The target, a nuclear transport factor 2 family protein from Aquimarina: MLGTGCNNQKEKQNFSIEKDQKSVMAILKILDNHTISTEDKMKVWVDDLVHMAPNQPLITDKMALIAHIDKEKEFGFADMKHEITEIHSYQEIVVMQGKVTGTFYPANTETSNTFSTKNLFVFRRIKNDSLKIWKVIFNMTS

The starting binder, a nanobody: QVQLQESGGGLVQAGGSLRLSCAASGNIENLYLMGWYRQAPGKEREFVAAINSNGSTTYADSVKGRFTISRDNAKNTVYLQMNSLKPEDTAVYYCASFFDGYWGQGTQVTVSS

This is the structural model for those sequences.
Amino acid sequence: MLGTGCNNQKEKQNFSIEKDQKSVMAILKILDNHTISTEDKMKVWVDDLVHMAPNQPLITDKMALIAHIDKEKEFGFADMKHEITEIHSYQEIVVMQGKVTGTFYPANTETSNTFSTKNLFVFRRIKNDSLKIWKVIFNMTS
Amino acid sequence: QVQLQESGGGLVQAGGSLRLSCAASGNIENLYLMGWYRQAPGKEREFVAAINSNGSTTYADSVKGRFTISRDNAKNTVYLQMNSLKPEDTAVYYCASFFDGYWGQGTQVTVSS
């Protein structure tokens, strides 16, 4: 009866939780970097994305998301940081609960406004166990 | 989609007052940061004032002490009370919802000397 039972639990985890946490952090740093073009940021999203921002219709393709982000840039820029609150790895997806804190700088002014959001991200596993953003929803918290 | 509609612009003599309104309509959850920009002929669009949903305000130096921004969250409406108006305040005034990426169509304010 020696050695029975241990292999079944390892077969349920074909992924590394530590690798997933690092991959998600790298993607969030790309989102936080205002010097990266909107087109280059789209490389971290799947093509059949779902983006659920407040006061907006659903956005379900990359061209629409690019247009939305570029329109927001007309109003200013944000210096923001995504933080992970919880992360859960599954066979096909990674689910991340997080928040954003930041400072918004309206265009053509020296003034600023702090803000925060609460966020839920779903990442899809693609080839070679890399991750891309599939779905996001967020709301302002202050 | 959200629509912003300004009203209250017009012609006024220097030293006078006007009150602008911006009513938001459509599928609204929470318009966290709203405000006003203005653009005079031949100049860049310039920031005037902003107010967040918690009532915190910011102003451009050129209008501080003369203009007051306020909001009525129940009506999804933002106001700009403009006192002690100067000819330099002449511009088209645009309402903005900053995080959502919406502009109003603008309302003309003309201050005669």

The site on the target combines a helical stretch bearing Phe75, strands carrying Phe104, Asn113, Phe115 and Met140, and loops around Asn55 and Thr111. Numbering runs sequentially along each chain, without an antibody scheme. Every structure and binding effect here is computed, and none is measured. Each mutant is made from the parent sequence, the best design so far, and compared with it.

Problem: What is the expected binding outcome of E29A+F98M+D100N?

Solution: Probably unchanged binding, so the parent sequence stays. In CDR1, Ala29 gives up Glu29's contacts with target Pro54 and Asn55. In CDR3, Met98 keeps target Phe75 and Phe104 but misses Pro106, and Asn100 loses Asp100's hydrogen bond to target Asn55. Framework Tyr37 shifts from target Ala107 to Phe75, which may compensate.

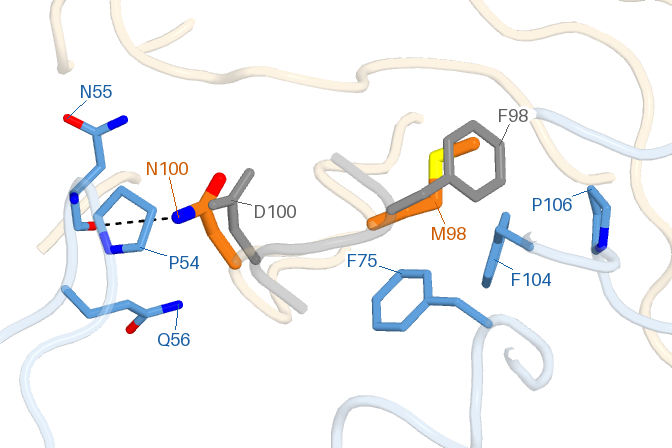
D100N and F98M near target Asn55, Phe75 and Phe104, with old side chains gray, new ones orange and target residues blue. Each close-up shows one of several predicted models, with close polar atoms joined by dashes; the discussion ignores those that don't recur across predictions.

Problem: Does T58S make this a better binder?

Solution: No, it is predicted to be no different, and the edit is dropped. In CDR2, serine rests against target Thr111 as threonine does, so the methyl group seems dispensable.

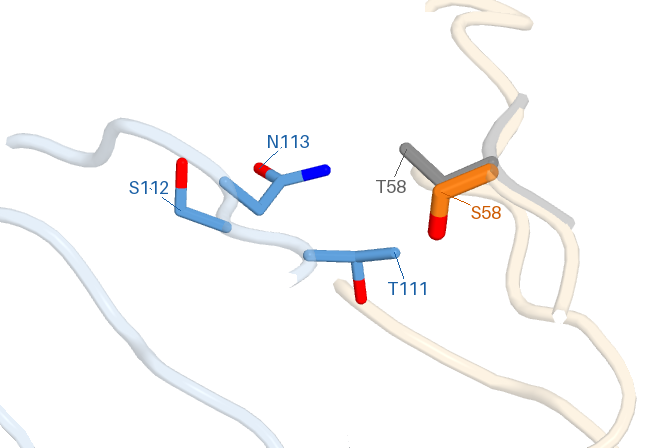
T58S beside target Thr111, Ser112 and Asn113.

Problem: Would the S97G mutant outcompete the parent sequence for the target?

Solution: No, it is predicted to lose. Either residue only grazes target Phe75, but binder Leu31, Tyr32 and Phe98 each lose some packing. Glycine's flexibility may unsettle CDR3 and its neighbors.

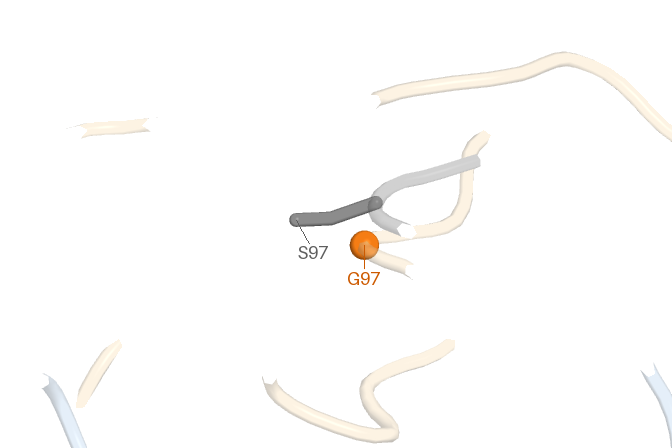
S97G, with no target residue close enough to be drawn.

Problem: What is N30S+Y32K+Y59T likely to do to binding?

Solution: Likely diminish it. Ser30 preserves the backbone hydrogen bond to target Asn55, and binder position 59 has little contact to lose. Lys32 still meets target Met140 but lacks Tyr32's packing and hydrogen bond at target Ser142. That loss is a plausible cause, though the edits are not separated.

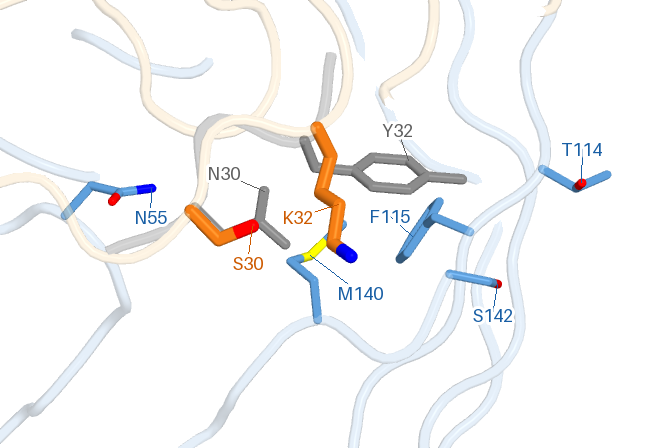
Y32K and N30S near target Asn55, Met140 and Ser142.

Problem: True or false: N30L+T58S+D100E would boost affinity for the target.

Solution: True, predicted affinity goes up, and this mutant becomes the parent sequence. Leu30 and Ser58 keep their predecessors' contacts. The longer Glu100 still hydrogen-bonds to target Asn55, though the backbone bond to target Gln56 goes. Binder Ile28 now leans on Asn55, while binder Tyr102 loses its hydrogen bonds to that loop. Since T58S alone is neutral, the gain probably involves the other edits.

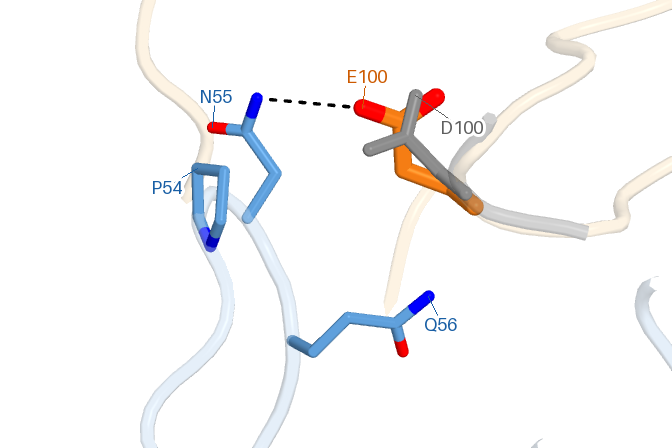
D100E beside target Pro54, Asn55 and Gln56.

Problem: What is the expected binding outcome of Y59P+E100G?

Solution: Probably greatly diminished binding. Gly100 has no side chain to hold target Asn55 and instead makes a backbone hydrogen bond to target Glu72. Binder Ile28, Glu29 and Leu31 also let go of Asn55, which suggests that this grip matters. Pro59, like the tyrosine, only brushes target Thr111, but it may strain the backbone.

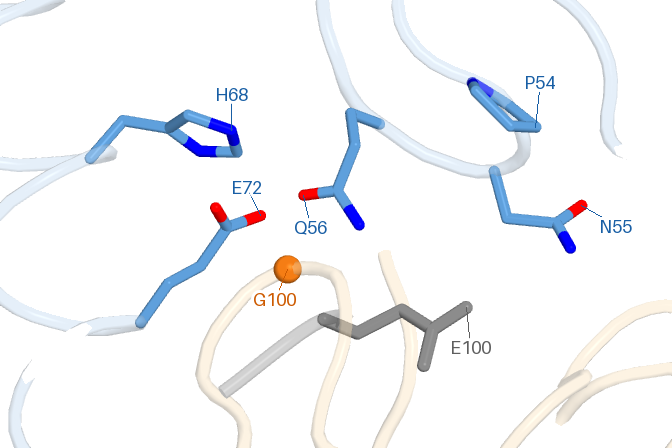
E100G with target Asn55, Gln56 and Glu72.

Problem: Does L30N+Y102F make this a better binder?

Solution: No, the prediction is a worse one. Asn30 lacks Leu30's backbone hydrogen bond to target Asn55, and binder Ile28 slips off the same residue. In CDR3, Phe102 is as marginal to target Lys71 and Phe75 as the tyrosine. Leucine may help position CDR1, although the reversal is not tested alone.

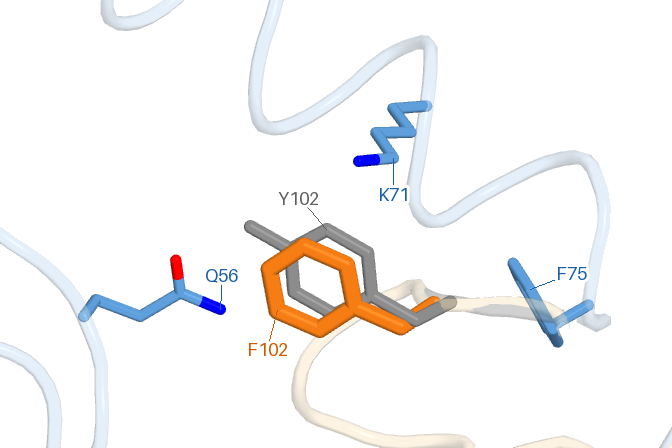
Y102F near target Gln56, Lys71 and Phe75.

Problem: Would the Y32F+A96T mutant outcompete the parent sequence?

Solution: Plausibly not; they are predicted to be evenly matched, and neither edit is kept. Phe32 retains the packing against target Phe115, Met140 and Ser142 without Tyr32's hydrogen bonds, so the hydroxyl appears optional. In CDR3, Thr96 meets target Phe75 as alanine does.

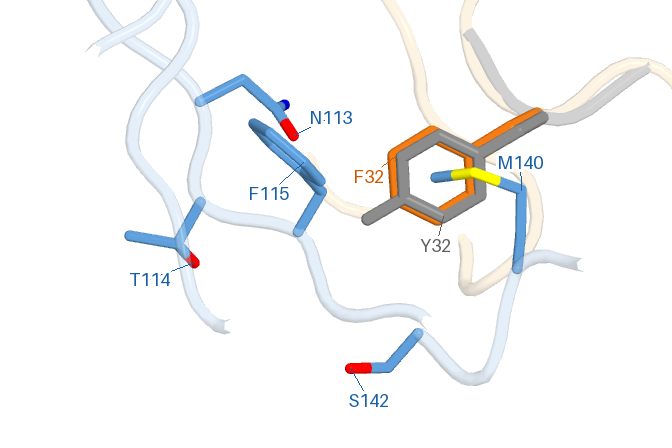
Y32F against target Phe115, Met140 and Ser142.

Problem: What is E29I+S56Y+S58P likely to do to binding?

Solution: Likely diminish it sharply. Tyr56 adds a hydrogen bond to target Thr111, and Pro58 still touches that threonine. However, Ile29 loses the backbone bond to target Asn55, and binder Leu31 withdraws too. The looser hold on Asn55, or proline distorting CDR2, could outweigh the new bond.

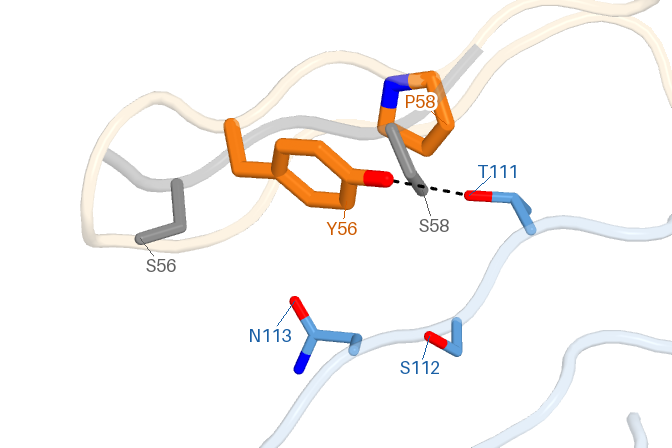
S58P and S56Y near target Thr111, Ser112 and Asn113.

Problem: True or false: I28V would boost affinity for the target.

Solution: False; predicted affinity stays level, and Ile28 remains. The shorter valine hardly reaches target Asn55, so this particular CDR1 contact seems to contribute little.

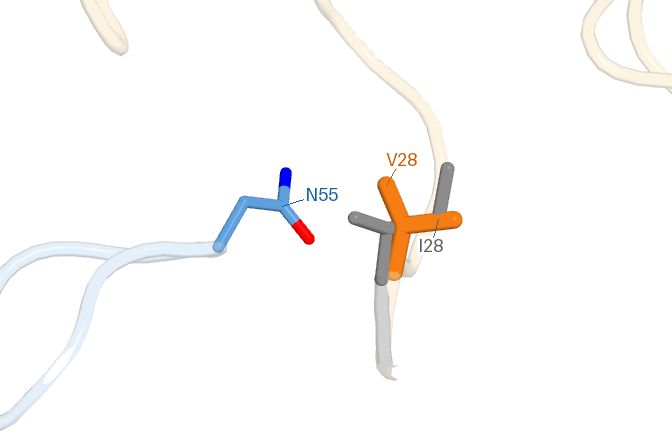
I28V beside target Asn55.

Problem: What is the expected binding outcome of L31Q+Y59H?

Solution: Probably much weaker binding. Gln31 loses most of Leu31's contact with target Asn55, and binder residues 29 and 30 lose their backbone bonds to it. His59 stays peripheral, like the tyrosine. Hydrophobic Leu31 may brace CDR1, although the edit at 59 could share the blame.

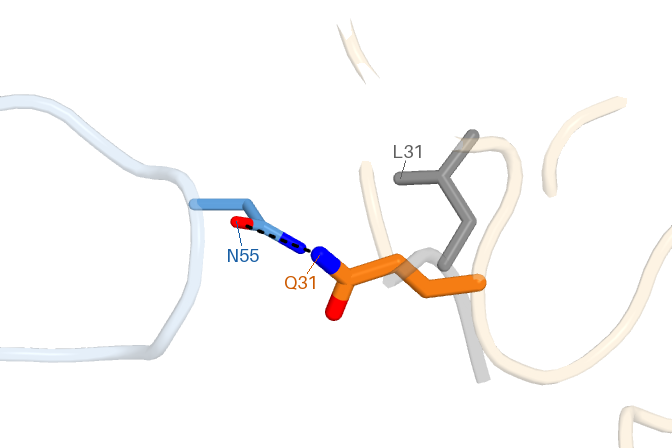
L31Q beside target Asn55.

Problem: Does S58T+F99M make this a better binder?

Solution: No, it is expected to be a worse one. Thr58 keeps the contact with target Thr111, and the opposite swap is neutral, so suspicion falls on CDR3. Met99 reaches target Phe104 and Phe115 but no longer Met140. A broad aromatic ring probably covers this hydrophobic patch better than a flexible chain.

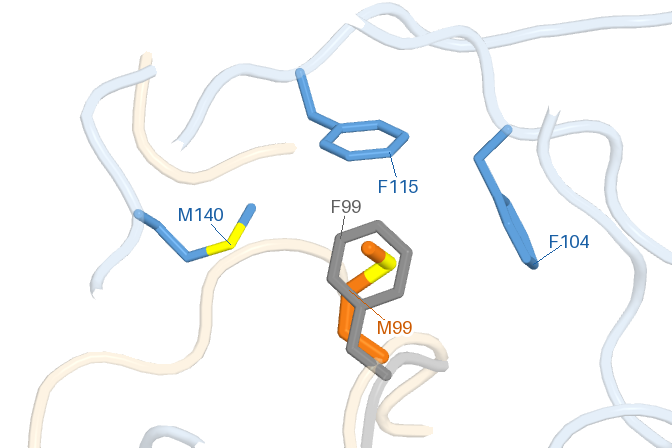
F99M against target Phe104, Phe115 and Met140.

Problem: Would the F98I mutant outcompete the parent sequence?

Solution: Yes, it is predicted to, and it becomes the parent sequence. Ile98 keeps target Phe75 and Phe104 while releasing Pro106. The binder's framework shifts: Tyr37 and Arg45 leave target Ala107 and Asn108, Tyr37 packs against target Phe75 and hydrogen-bonds to its backbone, and Trp103 gains target Glu74. The compact, branched side chain may let the binder settle closer to the helix.

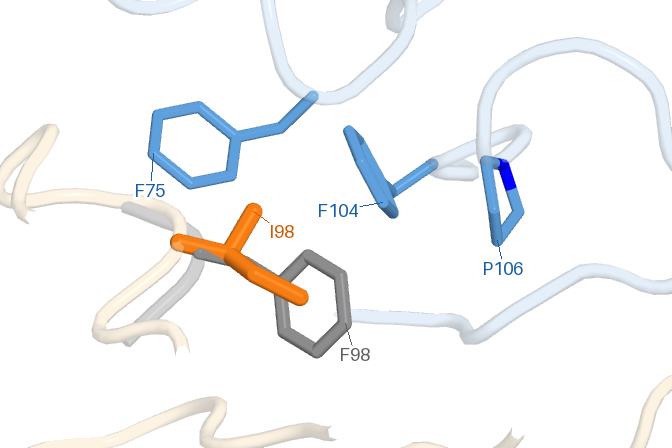
F98I among target Phe75, Phe104 and Pro106.

Problem: What is Y32N+Y102T likely to do to binding?

Solution: Likely enhance it, and both edits are carried forward. Asn32 covers less surface than tyrosine but keeps target Met140 and the hydrogen bond to target Ser142's backbone. Thr102, like its predecessor, only skims target Phe75. Binder Asn52 gains a hydrogen bond to target Asn113, while binder Glu100 loses its bond to target Asn55. These contacts do not clearly explain the gain or credit either edit.

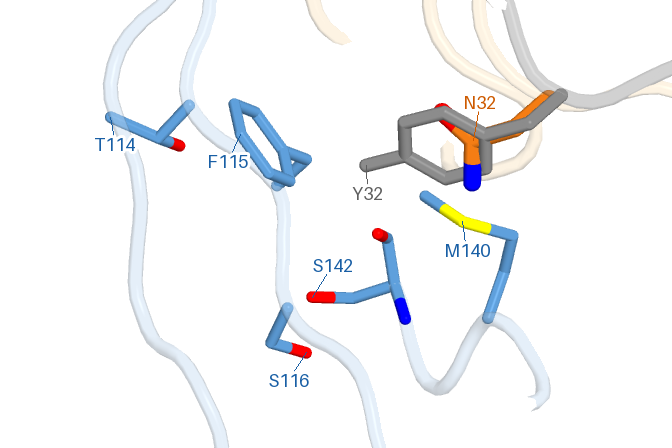
Y32N near target Phe115, Met140 and Ser142.

Problem: True or false: G101W would boost affinity for the target.

Solution: False; computed affinity stays level, so Gly101 is retained. Tryptophan reaches from CDR3 to target Glu72, Phe75 and Phe104, where glycine makes almost no contact. But binder Leu33 loses Phe104 and binder Ile98 loses Phe75, so the ring seems merely to replace existing packing.

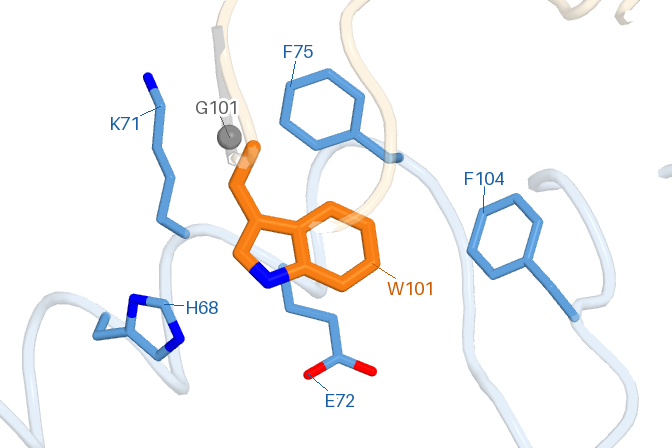
G101W among target Glu72, Phe75 and Phe104.

Problem: What is the expected binding outcome of S58L+A96V?

Solution: Probably a steep fall in binding. Leu58 touches more of the target, including Pro106 and Ser112, but cannot make the hydrogen bond that Ser58 now forms with target Asn113. Val96 still meets target Phe75. Binder Phe47 and Trp103 lose their packing against target Thr111 and Glu74, respectively, which suggests that added bulk displaces the framework.

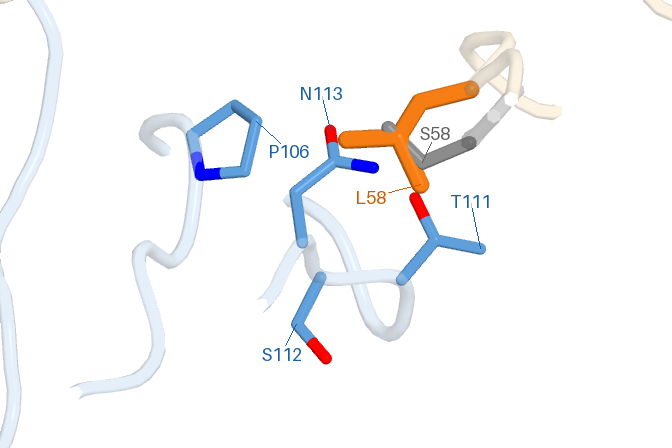
S58L near target Pro106, Thr111 and Asn113.

Problem: Does I98V+F99Y make this a better binder?

Solution: No, it is modelled as a worse one. Val98 keeps target Phe75 and Phe104, and Tyr99 adds Phe104 to its contacts, yet binder Asn52 loses its hydrogen bonds to target Asn113 and Thr114. Valine may fill the space less well, or the hydroxyl may sit poorly in a hydrophobic patch.

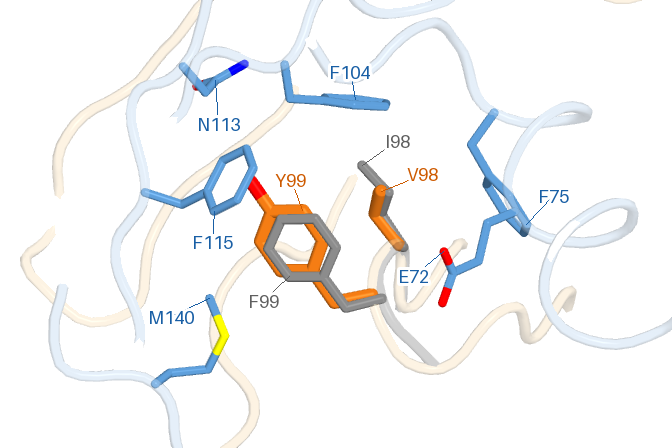
F99Y and I98V near target Phe75, Phe104, Phe115 and Met140.

Problem: Would the L33Y mutant outcompete the parent sequence?

Solution: No, it is predicted to lose by a wide margin. Tyr33 in CDR1 hydrogen-bonds to the backbone of target Asn113 and Thr114, but trades Leu33's contact with target Phe104 for Phe115. Binder Asn52 loses its own bonds to Asn113 and Thr114, so the larger ring probably crowds it out.

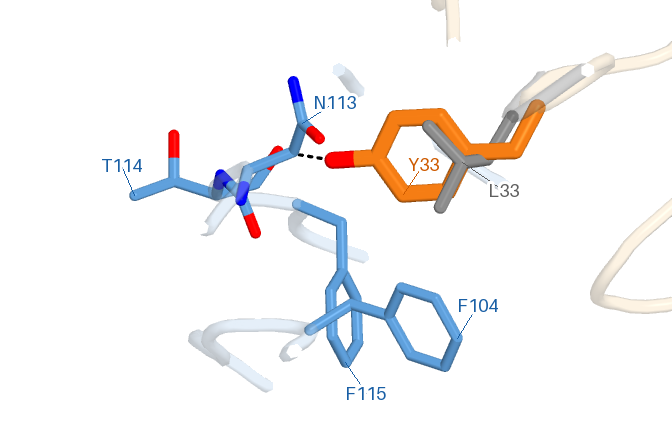
L33Y among target Phe104, Asn113, Thr114 and Phe115.

The best design overall carries N30L+Y32N+T58S+F98I+D100E+Y102T and is predicted to bind far better than the starting nanobody, with a confidently modelled interface.

Its sequence: QVQLQESGGGLVQAGGSLRLSCAASGNIELLNLMGWYRQAPGKEREFVAAINSNGSTSYADSVKGRFTISRDNAKNTVYLQMNSLKPEDTAVYYCASIFEGTWGQGTQVTVSS

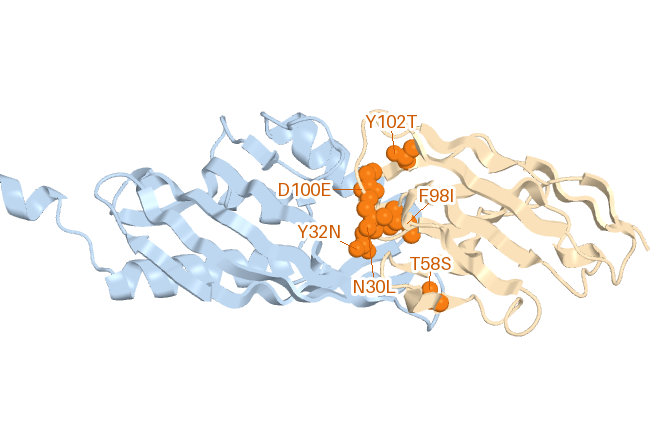
The whole final complex, with the target pale blue, the binder pale orange and side chains that differ from the start as orange spheres.

For this target, the predictions favor a well-fitted hydrophobic center. Binder Leu33 and Ile98 meet target Phe104, binder Phe99 covers target Phe115 and Met140, and binder Ile98, Ala96, Tyr37 and Trp103 gather around target Phe75. Position 98 does best with a branched aliphatic side chain, 99 with phenylalanine, and 33 with leucine rather than tyrosine.

At the edges, they favor holding target Asn55 with binder Leu31, Glu100 and the backbone of Glu29, with leucine at 30. Small polar side chains at binder positions 52 and 58 suit target Asn113, while binder Phe47 lies along the Thr111 loop. Binder position 32 needs no ring, since asparagine serves beside target Met140 and Ser142.

They disfavor glycine at binder position 97 and tyrosine at 33. Less certainly, because these edits come in combinations, they disfavor glycine at 100, glutamine at 31, proline at 58 or 59, and bulk at 58. A new contact is not expected to help when it displaces one that already fits.